The target is a transport-associated OB type 2 domain-containing protein from an unclassified Mycobacterium.

Target sequence: MVRPEAVTVTADPAGTAAVTSVSFLGAVSRVHIALPDGASVSAQMASSAARAFAPGDPVTVGIEPGGVLVTRP

Starting antibody Fv, numbered sequentially along each chain: VH: EVQLQQSGPDLVKPGASVKISCKTSGYTFTFYTIHWVKQSHGKSLEWIGGIITRTGTTSYNQKFKDKATMTVDKSSSTGYMELRSLTSEDSAVYYCTRLIFAGDGIIKLDYWGQGTLVTVSS VL: DIQMTQTTSSLSASLGDRVTITCSASQGINNYLNWYQQKPDGTVKLLIYYSSRLQSGVPSRFSGSGSGTDYSLTISNLEPEDIATYYCQQYYDSPATFGGGTKLEIK

Modelled complex:
Amino acid sequence: MVRPEAVTVTADPAGTAAVTSVSFLGAVSRVHIALPDGASVSAQMASSAARAFAPGDPVTVGIEPGGVLVTRP
Amino acid sequence: EVQLQQSGPDLVKPGASVKISCKTSGYTFTFYTIHWVKQSHGKSLEWIGGIITRTGTTSYNQKFKDKATMTVDKSSSTGYMELRSLTSEDSAVYYCTRLIFAGDGIIKLDYWGQGTLVTVSS
Amino acid sequence: DIQMTQTTSSLSASLGDRVTITCSASQGINNYLNWYQQKPDGTVKLLIYYSSRLQSGVPSRFSGSGSGTDYSLTISNLEPEDIATYYCQQYYDSPATFGGGTKLEIK
């Protein structure tokens, strides 16, 4: 399981994943993403950065390189 | 009903530019992505690129990144694609189409414009 | 780029027939495949998405199947309005690419 802080999200009209919702948590927000195979992933970011995303947006998803997998539910 | 209405056919000279419009109706323009597709005579369909209408964020097929420029006008619910430095290789029918999230993480091109014929003549 | 191949470019069949149109990918595409119908007037409609899911408003005589590299569109009980060219399209990897099309004519 990949930690939300390690998940990167880029708006991409060619992306095969899509934003399903954005949860405001205060200074941070979670962008919830559906993958084409039915799996889900969440990306945690500053709430100011999360404003770039809305439900239905196509995206590409990545994992931060190096061993920085930080969990923060 | 959802409709994507494209501008009419264009006959243009080599080296010129053309701008194709795609006026949408029947849905909220900024909730969906517009994609553009080329169909050359006697050839298959080619994806040109897509634009997130809410933000203007674009992605282009590498083959077309120096040929096509996509923009939107939110106030008129209209997408545009400009083709520049036209040659005979650009003669084709061009389609706009709507990308939608189908649920279950599935993305599809559910509605298409009627196509715009561009003819580049010497 | 992933190549999509429809080896049959043209197909002739009778009203009421069942036909199958095939599409092969140059690598596995994990069911990230759509089927489109292009009528002679140029009108394009989505028929099948994610390999086998029927688009809303499309008659149930259309169905899709396949996995990995090999996919098919089946049309049962052909109707006159099924005269069209049928394209597969992968969206597994950018750029999205289309098959060359299969033109269906009804005798």

Nothing here is measured: the structures are predicted, and each effect on binding reflects how a model judges the interface.

The first candidate combines heavy G50L, I52K and S59L. Gly50 grazes target Pro13, Ile52 rests against target Ala11, Pro13 and Pro58, and Ser59 hydrogen-bonds to target Asp12 while leaning on Pro13. It ranks far worse than the starting baseline. The model cannot place it reliably, perhaps because the larger side chains crowd Pro13 and the serine's hydrogen bond is gone.

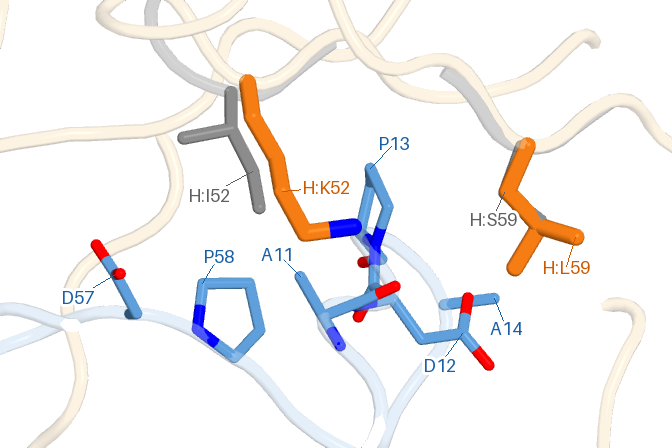
Heavy I52K and S59L laid onto the baseline pose, with old side chains gray, new ones orange, and target residues including Asp12, Pro13 and Pro58 blue. In every panel, a dashed line is a polar contact in that particular model; the text follows the consensus of the predictions, so the two can differ.

Light S94G removes a side chain that just brushes target Ala14. The candidate is predicted to bind worse and has no dependable pose. So faint a contact hardly explains this, though glycine may loosen the loop.

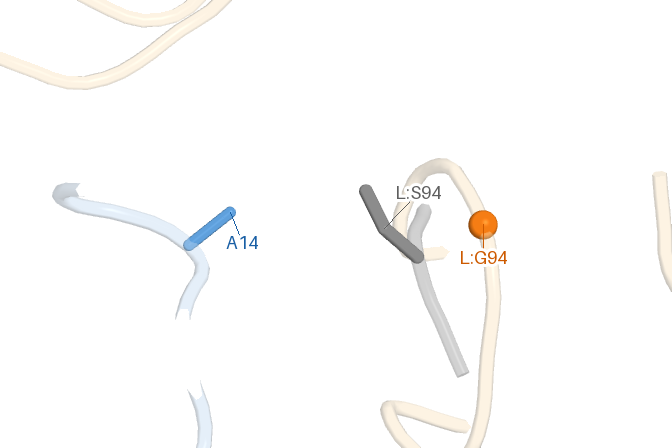
Light S94G beside target Ala14.

Heavy G50D and T57D replace the glycine near target Pro13 and a threonine lying on target Ala11. The calculation strongly disfavors the pair. No convincing complex forms, plausibly because the carboxylates would face a largely nonpolar patch close to target Asp12.

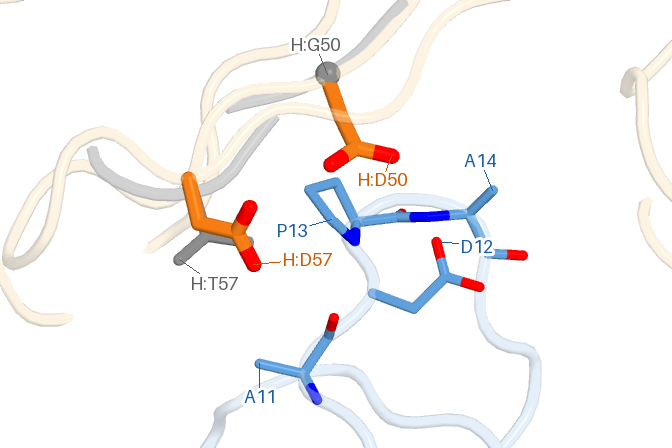
Heavy G50D and T57D laid onto the baseline pose, with target Ala11 through Ala14.

Next come heavy Y32K, T57I and F101Y. Heavy Tyr32 has no lasting contact, Thr57 meets target Ala11, and Phe101 covers target Ala18, Thr20 and Ala34. The modelled interaction gets stronger, and this becomes the baseline. Ile57 and Tyr101 keep the same partners, Lys32 stays unengaged, and light Tyr32 gains contact with target Thr16. Isoleucine may suit the alanine methyl better than threonine does, but the mutations cannot be credited separately.

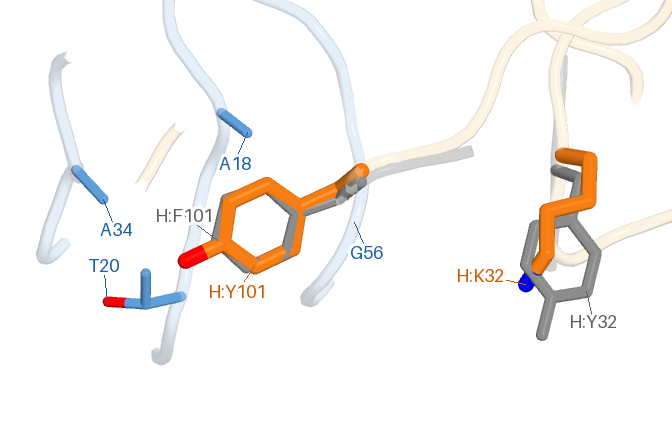
Heavy F101Y and Y32K, with target Ala18, Thr20, Ala34 and Gly56.

Heavy I57G strips away the side chain on target Ala11, while heavy I106L changes a residue with no consistent partner. By the model, this candidate is far less likely to bind. Its placement is uncertain, and the likelier cause is Gly57, which offers less nonpolar surface and a more flexible backbone.

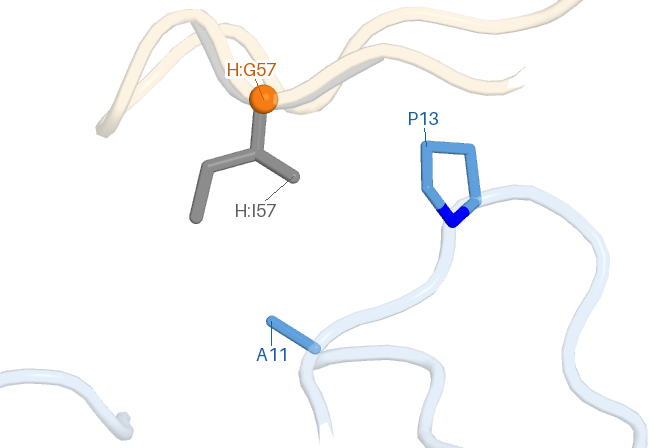
Heavy I57G near target Ala11 and Pro13.

In CDR-H3, heavy D104P and I107F alter an aspartate that skims target Leu35 through Gly38 and an isoleucine seated on target Thr16. The pair ranks better and is carried forward. Pro104 settles against target Gly38, and Phe107 spans target Thr16 and Pro58, although heavy Tyr101 lets go of target Thr20 and Ala34. Proline may stiffen the loop while the phenyl ring covers more surface, and either could account for the gain.

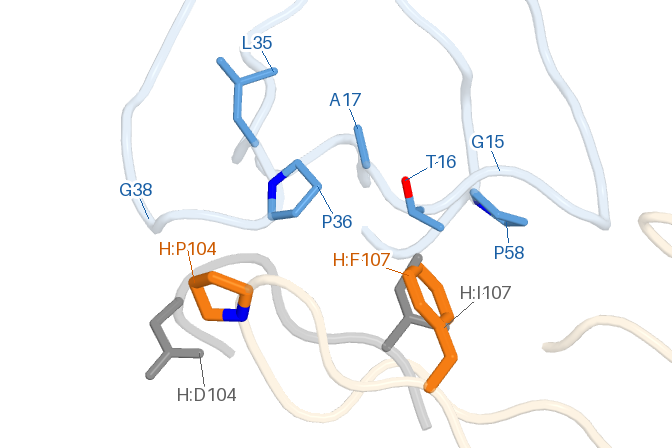
Heavy D104P and I107F, with target Thr16, Pro36, Gly38 and Pro58.

Heavy Y101N, on its own, exchanges the ring lying on target Ala18 for a small amide. The modelled interaction weakens. Asn101 only just reaches target Ala18 and Gly56, suggesting that these small residues need a broad side chain to cover them.

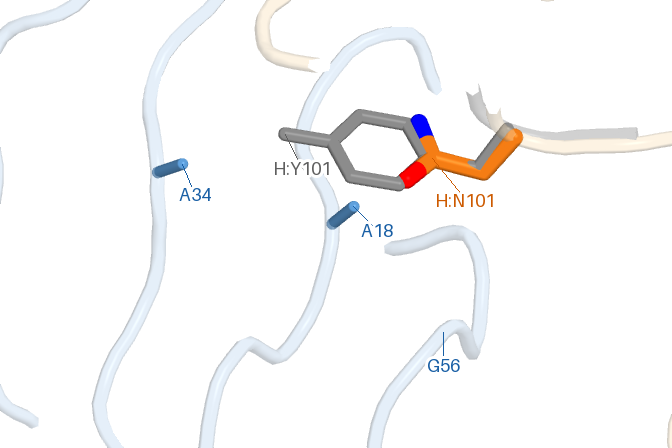
Heavy Y101N near target Ala18, Ala34 and Gly56.

Heavy I57D and T58I change neighbors that respectively sit on target Ala11 and graze target Pro13. This candidate is disfavored by the calculation. Both contacts persist and heavy Tyr101 picks up target Gly56, but heavy His35 loses its hydrogen bond to the Pro13 backbone. That loss, or the cost of holding a charge against alanine, may be responsible.

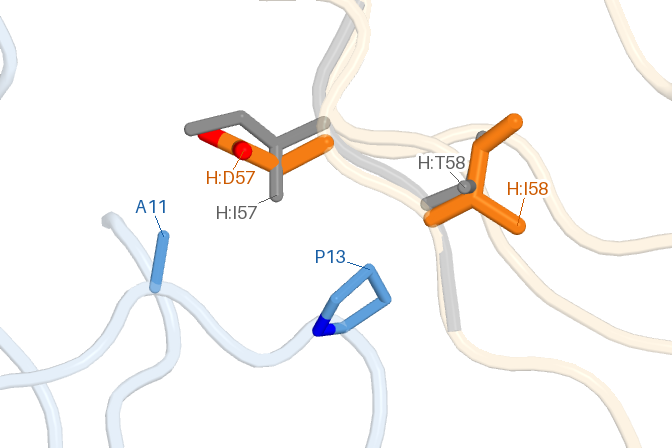
Heavy I57D and T58I, with target Ala11 and Pro13.

Heavy I52S, T55R and L99A arrive together. Ile52 nestles among target Ala11, Pro13 and Pro58, whereas Thr55 only brushes target Ala52, and Leu99 the two prolines. Predicted binding is far worse. The model finds no trustworthy arrangement. Losing the isoleucine's nonpolar bulk is a reasonable explanation, though the other mutations may contribute.

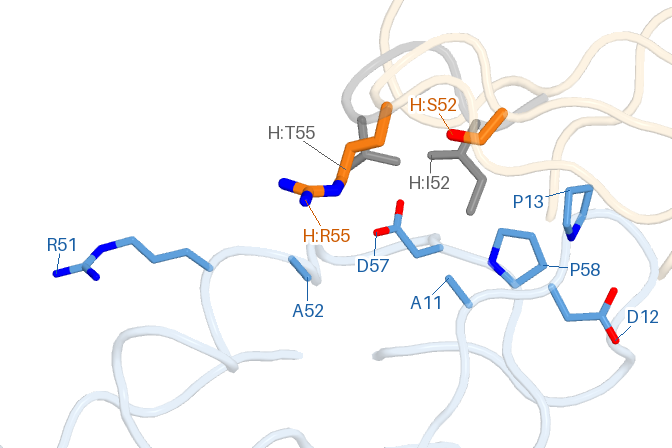
Heavy I52S and T55R, with target Ala11, Pro13, Ala52 and Pro58.

Light Y91R replaces a tyrosine in marginal contact with target Thr16. The calculation favors it, so it joins the baseline. Arg91 hydrogen-bonds to the backbone of target Pro13 and Gly15, probably because its long side chain brings donors within reach of the loop's carbonyls. Heavy Tyr101 adds target Gly56 and heavy Phe107 adds target Ala18. These gains apparently outweigh losing the heavy His35 hydrogen bond to Pro13 and the packing of light Tyr32 against target Pro36.

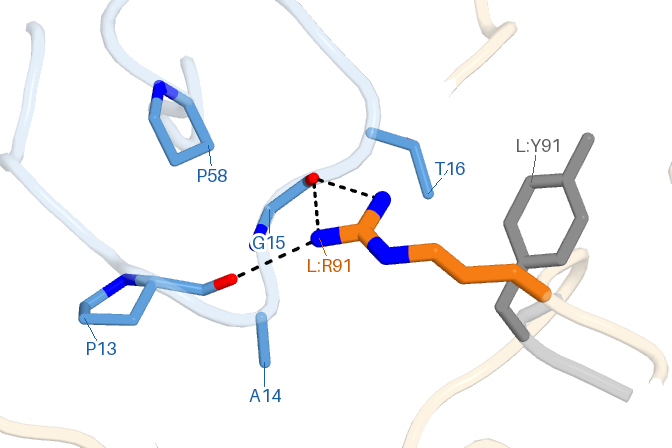
Light Y91R beside target Pro13 through Thr16 and Pro58.

Heavy R54M is paired with light Y32F. Arg54 forms a salt bridge with target Asp57 and a hydrogen bond to the backbone of target Ala52, while light Tyr32 bonds to the backbone of target Pro36. The candidate ranks worse. Met54 finds no stable partner and Phe32 scarcely reaches Pro36. The missing polar bonds probably explain the decline, in unknown shares.

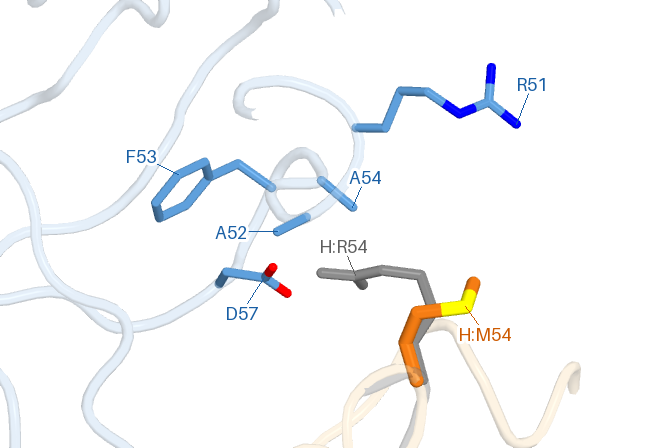
Heavy R54M, with target Arg51 through Ala54 and Asp57.

Heavy Y101F takes the hydroxyl off the ring covering target Ala18 and Gly56, and light R91Q shortens the residue bonded to target Pro13 and Gly15. The modelled interaction gets much weaker. Phe101 keeps the ring's contacts, but Gln91 merely grazes target Thr16. Among other shifts, heavy His35 regains its bond to Pro13 and heavy Thr55 leaves target Ala52. Losing the arginine's backbone bonds looks like the main cause.

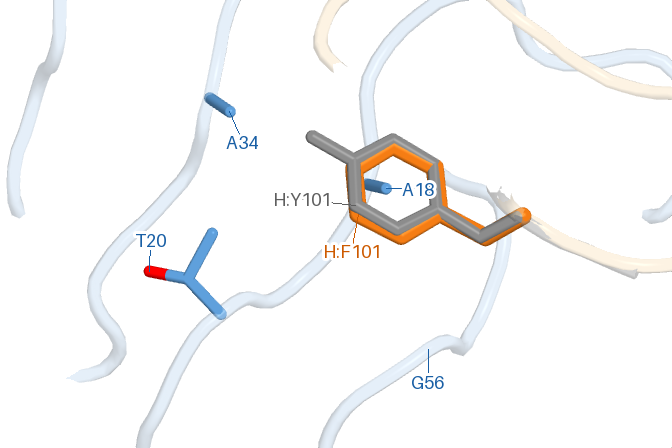
Heavy Y101F, with target Ala18, Thr20, Ala34 and Gly56.

Heavy I52W enlarges a side chain that now rests on target Ala11 and Pro13. It is predicted to bind worse. Trp52 keeps both partners and extends to target Phe53, Asp57 and Val59, while heavy Thr33 gains target Pro58 and heavy Thr55 loses target Ala52. The wider contact does not explain the result; the indole may be too bulky to fit without disturbing its neighbors.

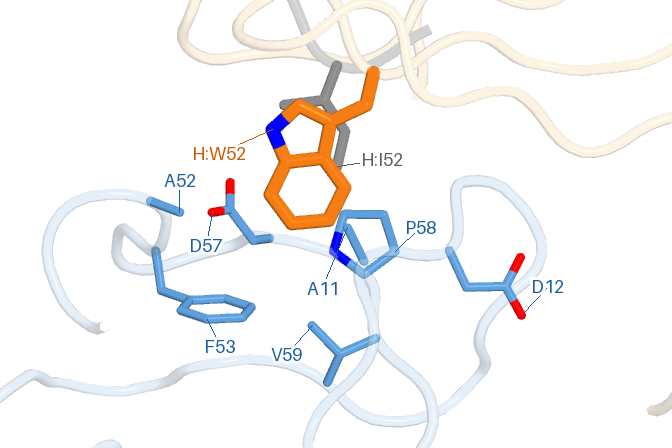
Heavy I52W among target Ala11, Phe53, Asp57 and Val59.

Another candidate joins heavy I51S and Y101G with light S94G. Tyr101 lies across target Ala18 and Gly56, while Ile51 and Ser94 lightly touch target Pro13 and Ala14, respectively. It ranks far below the baseline. Ser51 still skims Pro13, but neither glycine holds a contact, and as the interface rearranges, heavy Pro104 comes off target Gly38. Removing the ring probably matters, given the result with asparagine there.

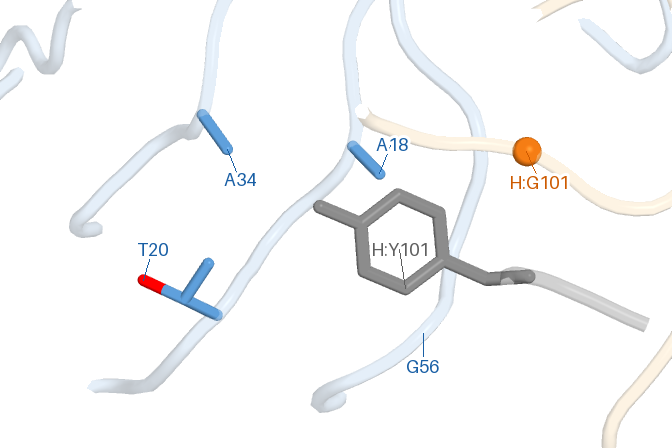
Heavy Y101G, with target Ala18, Thr20, Ala34 and Gly56.

Heavy I57L swaps the residue on target Ala11 for its isomer. Predicted binding is essentially unchanged, and the baseline keeps isoleucine. Leu57 covers the same alanine, while heavy Thr33 shifts from target Pro13 to Pro58. Nonpolar character seems to matter more here than branching.

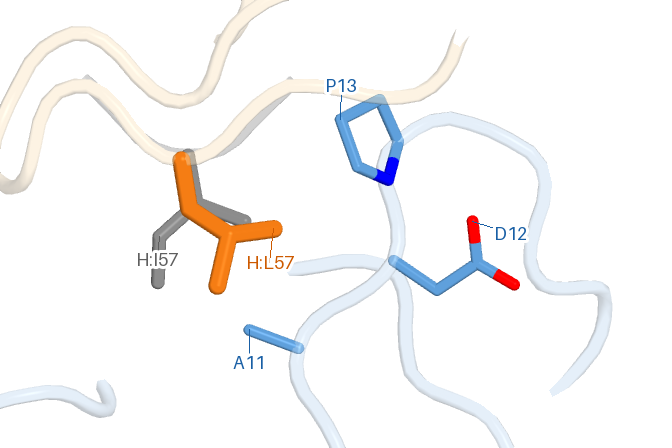
Heavy I57L beside target Ala11, Asp12 and Pro13.

The best design overall carries heavy Y32K, T57I, F101Y, D104P and I107F with light Y91R. It is predicted to bind far better than the starting antibody, and its interface is modelled with confidence.

Final sequence: VH: EVQLQQSGPDLVKPGASVKISCKTSGYTFTFKTIHWVKQSHGKSLEWIGGIITRTGITSYNQKFKDKATMTVDKSSSTGYMELRSLTSEDSAVYYCTRLIYAGPGIFKLDYWGQGTLVTVSS VL: DIQMTQTTSSLSASLGDRVTITCSASQGINNYLNWYQQKPDGTVKLLIYYSSRLQSGVPSRFSGSGSGTDYSLTISNLEPEDIATYYCQQRYDSPATFGGGTKLEIK

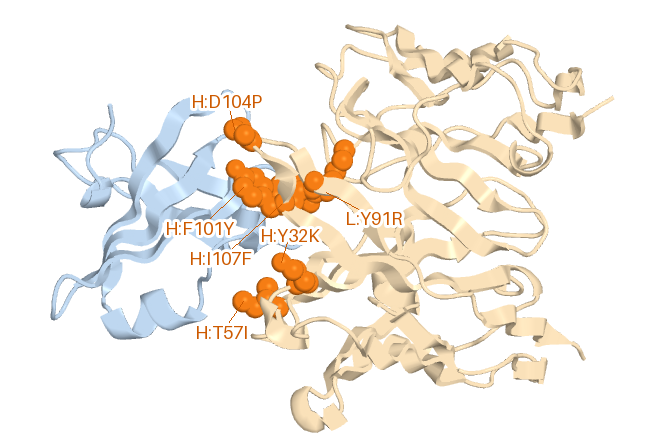
The whole final complex, with the target pale blue, the binder pale orange and the mutated side chains as orange spheres.

The predictions favor a binder that surrounds the target's Ala11 to Thr16 stretch with nonpolar surface and well-placed hydrogen bonds. Light Arg91, bonding to that backbone, is the only gain traced to a single mutation. Heavy positions 52 and 57 suit medium aliphatic side chains, while heavy Thr33, His35, Trp47 and Ser59 complete the cradle around target Asp12 to Ala14.

Beyond that stretch, the model prefers an aromatic ring at heavy 101 over target Ala18. Evidence from paired mutations also supports heavy Pro104 and Phe107, heavy Arg54 facing target Asp57, and light Tyr32 bonding to target Pro36. The calculation disfavors tryptophan at heavy 52, small residues at heavy 101 and glycine at light 94. It also disfavors combinations that enlarge heavy Gly50, make heavy 52 polar, put aspartate or glycine at heavy 57, or remove heavy Arg54 or light Arg91.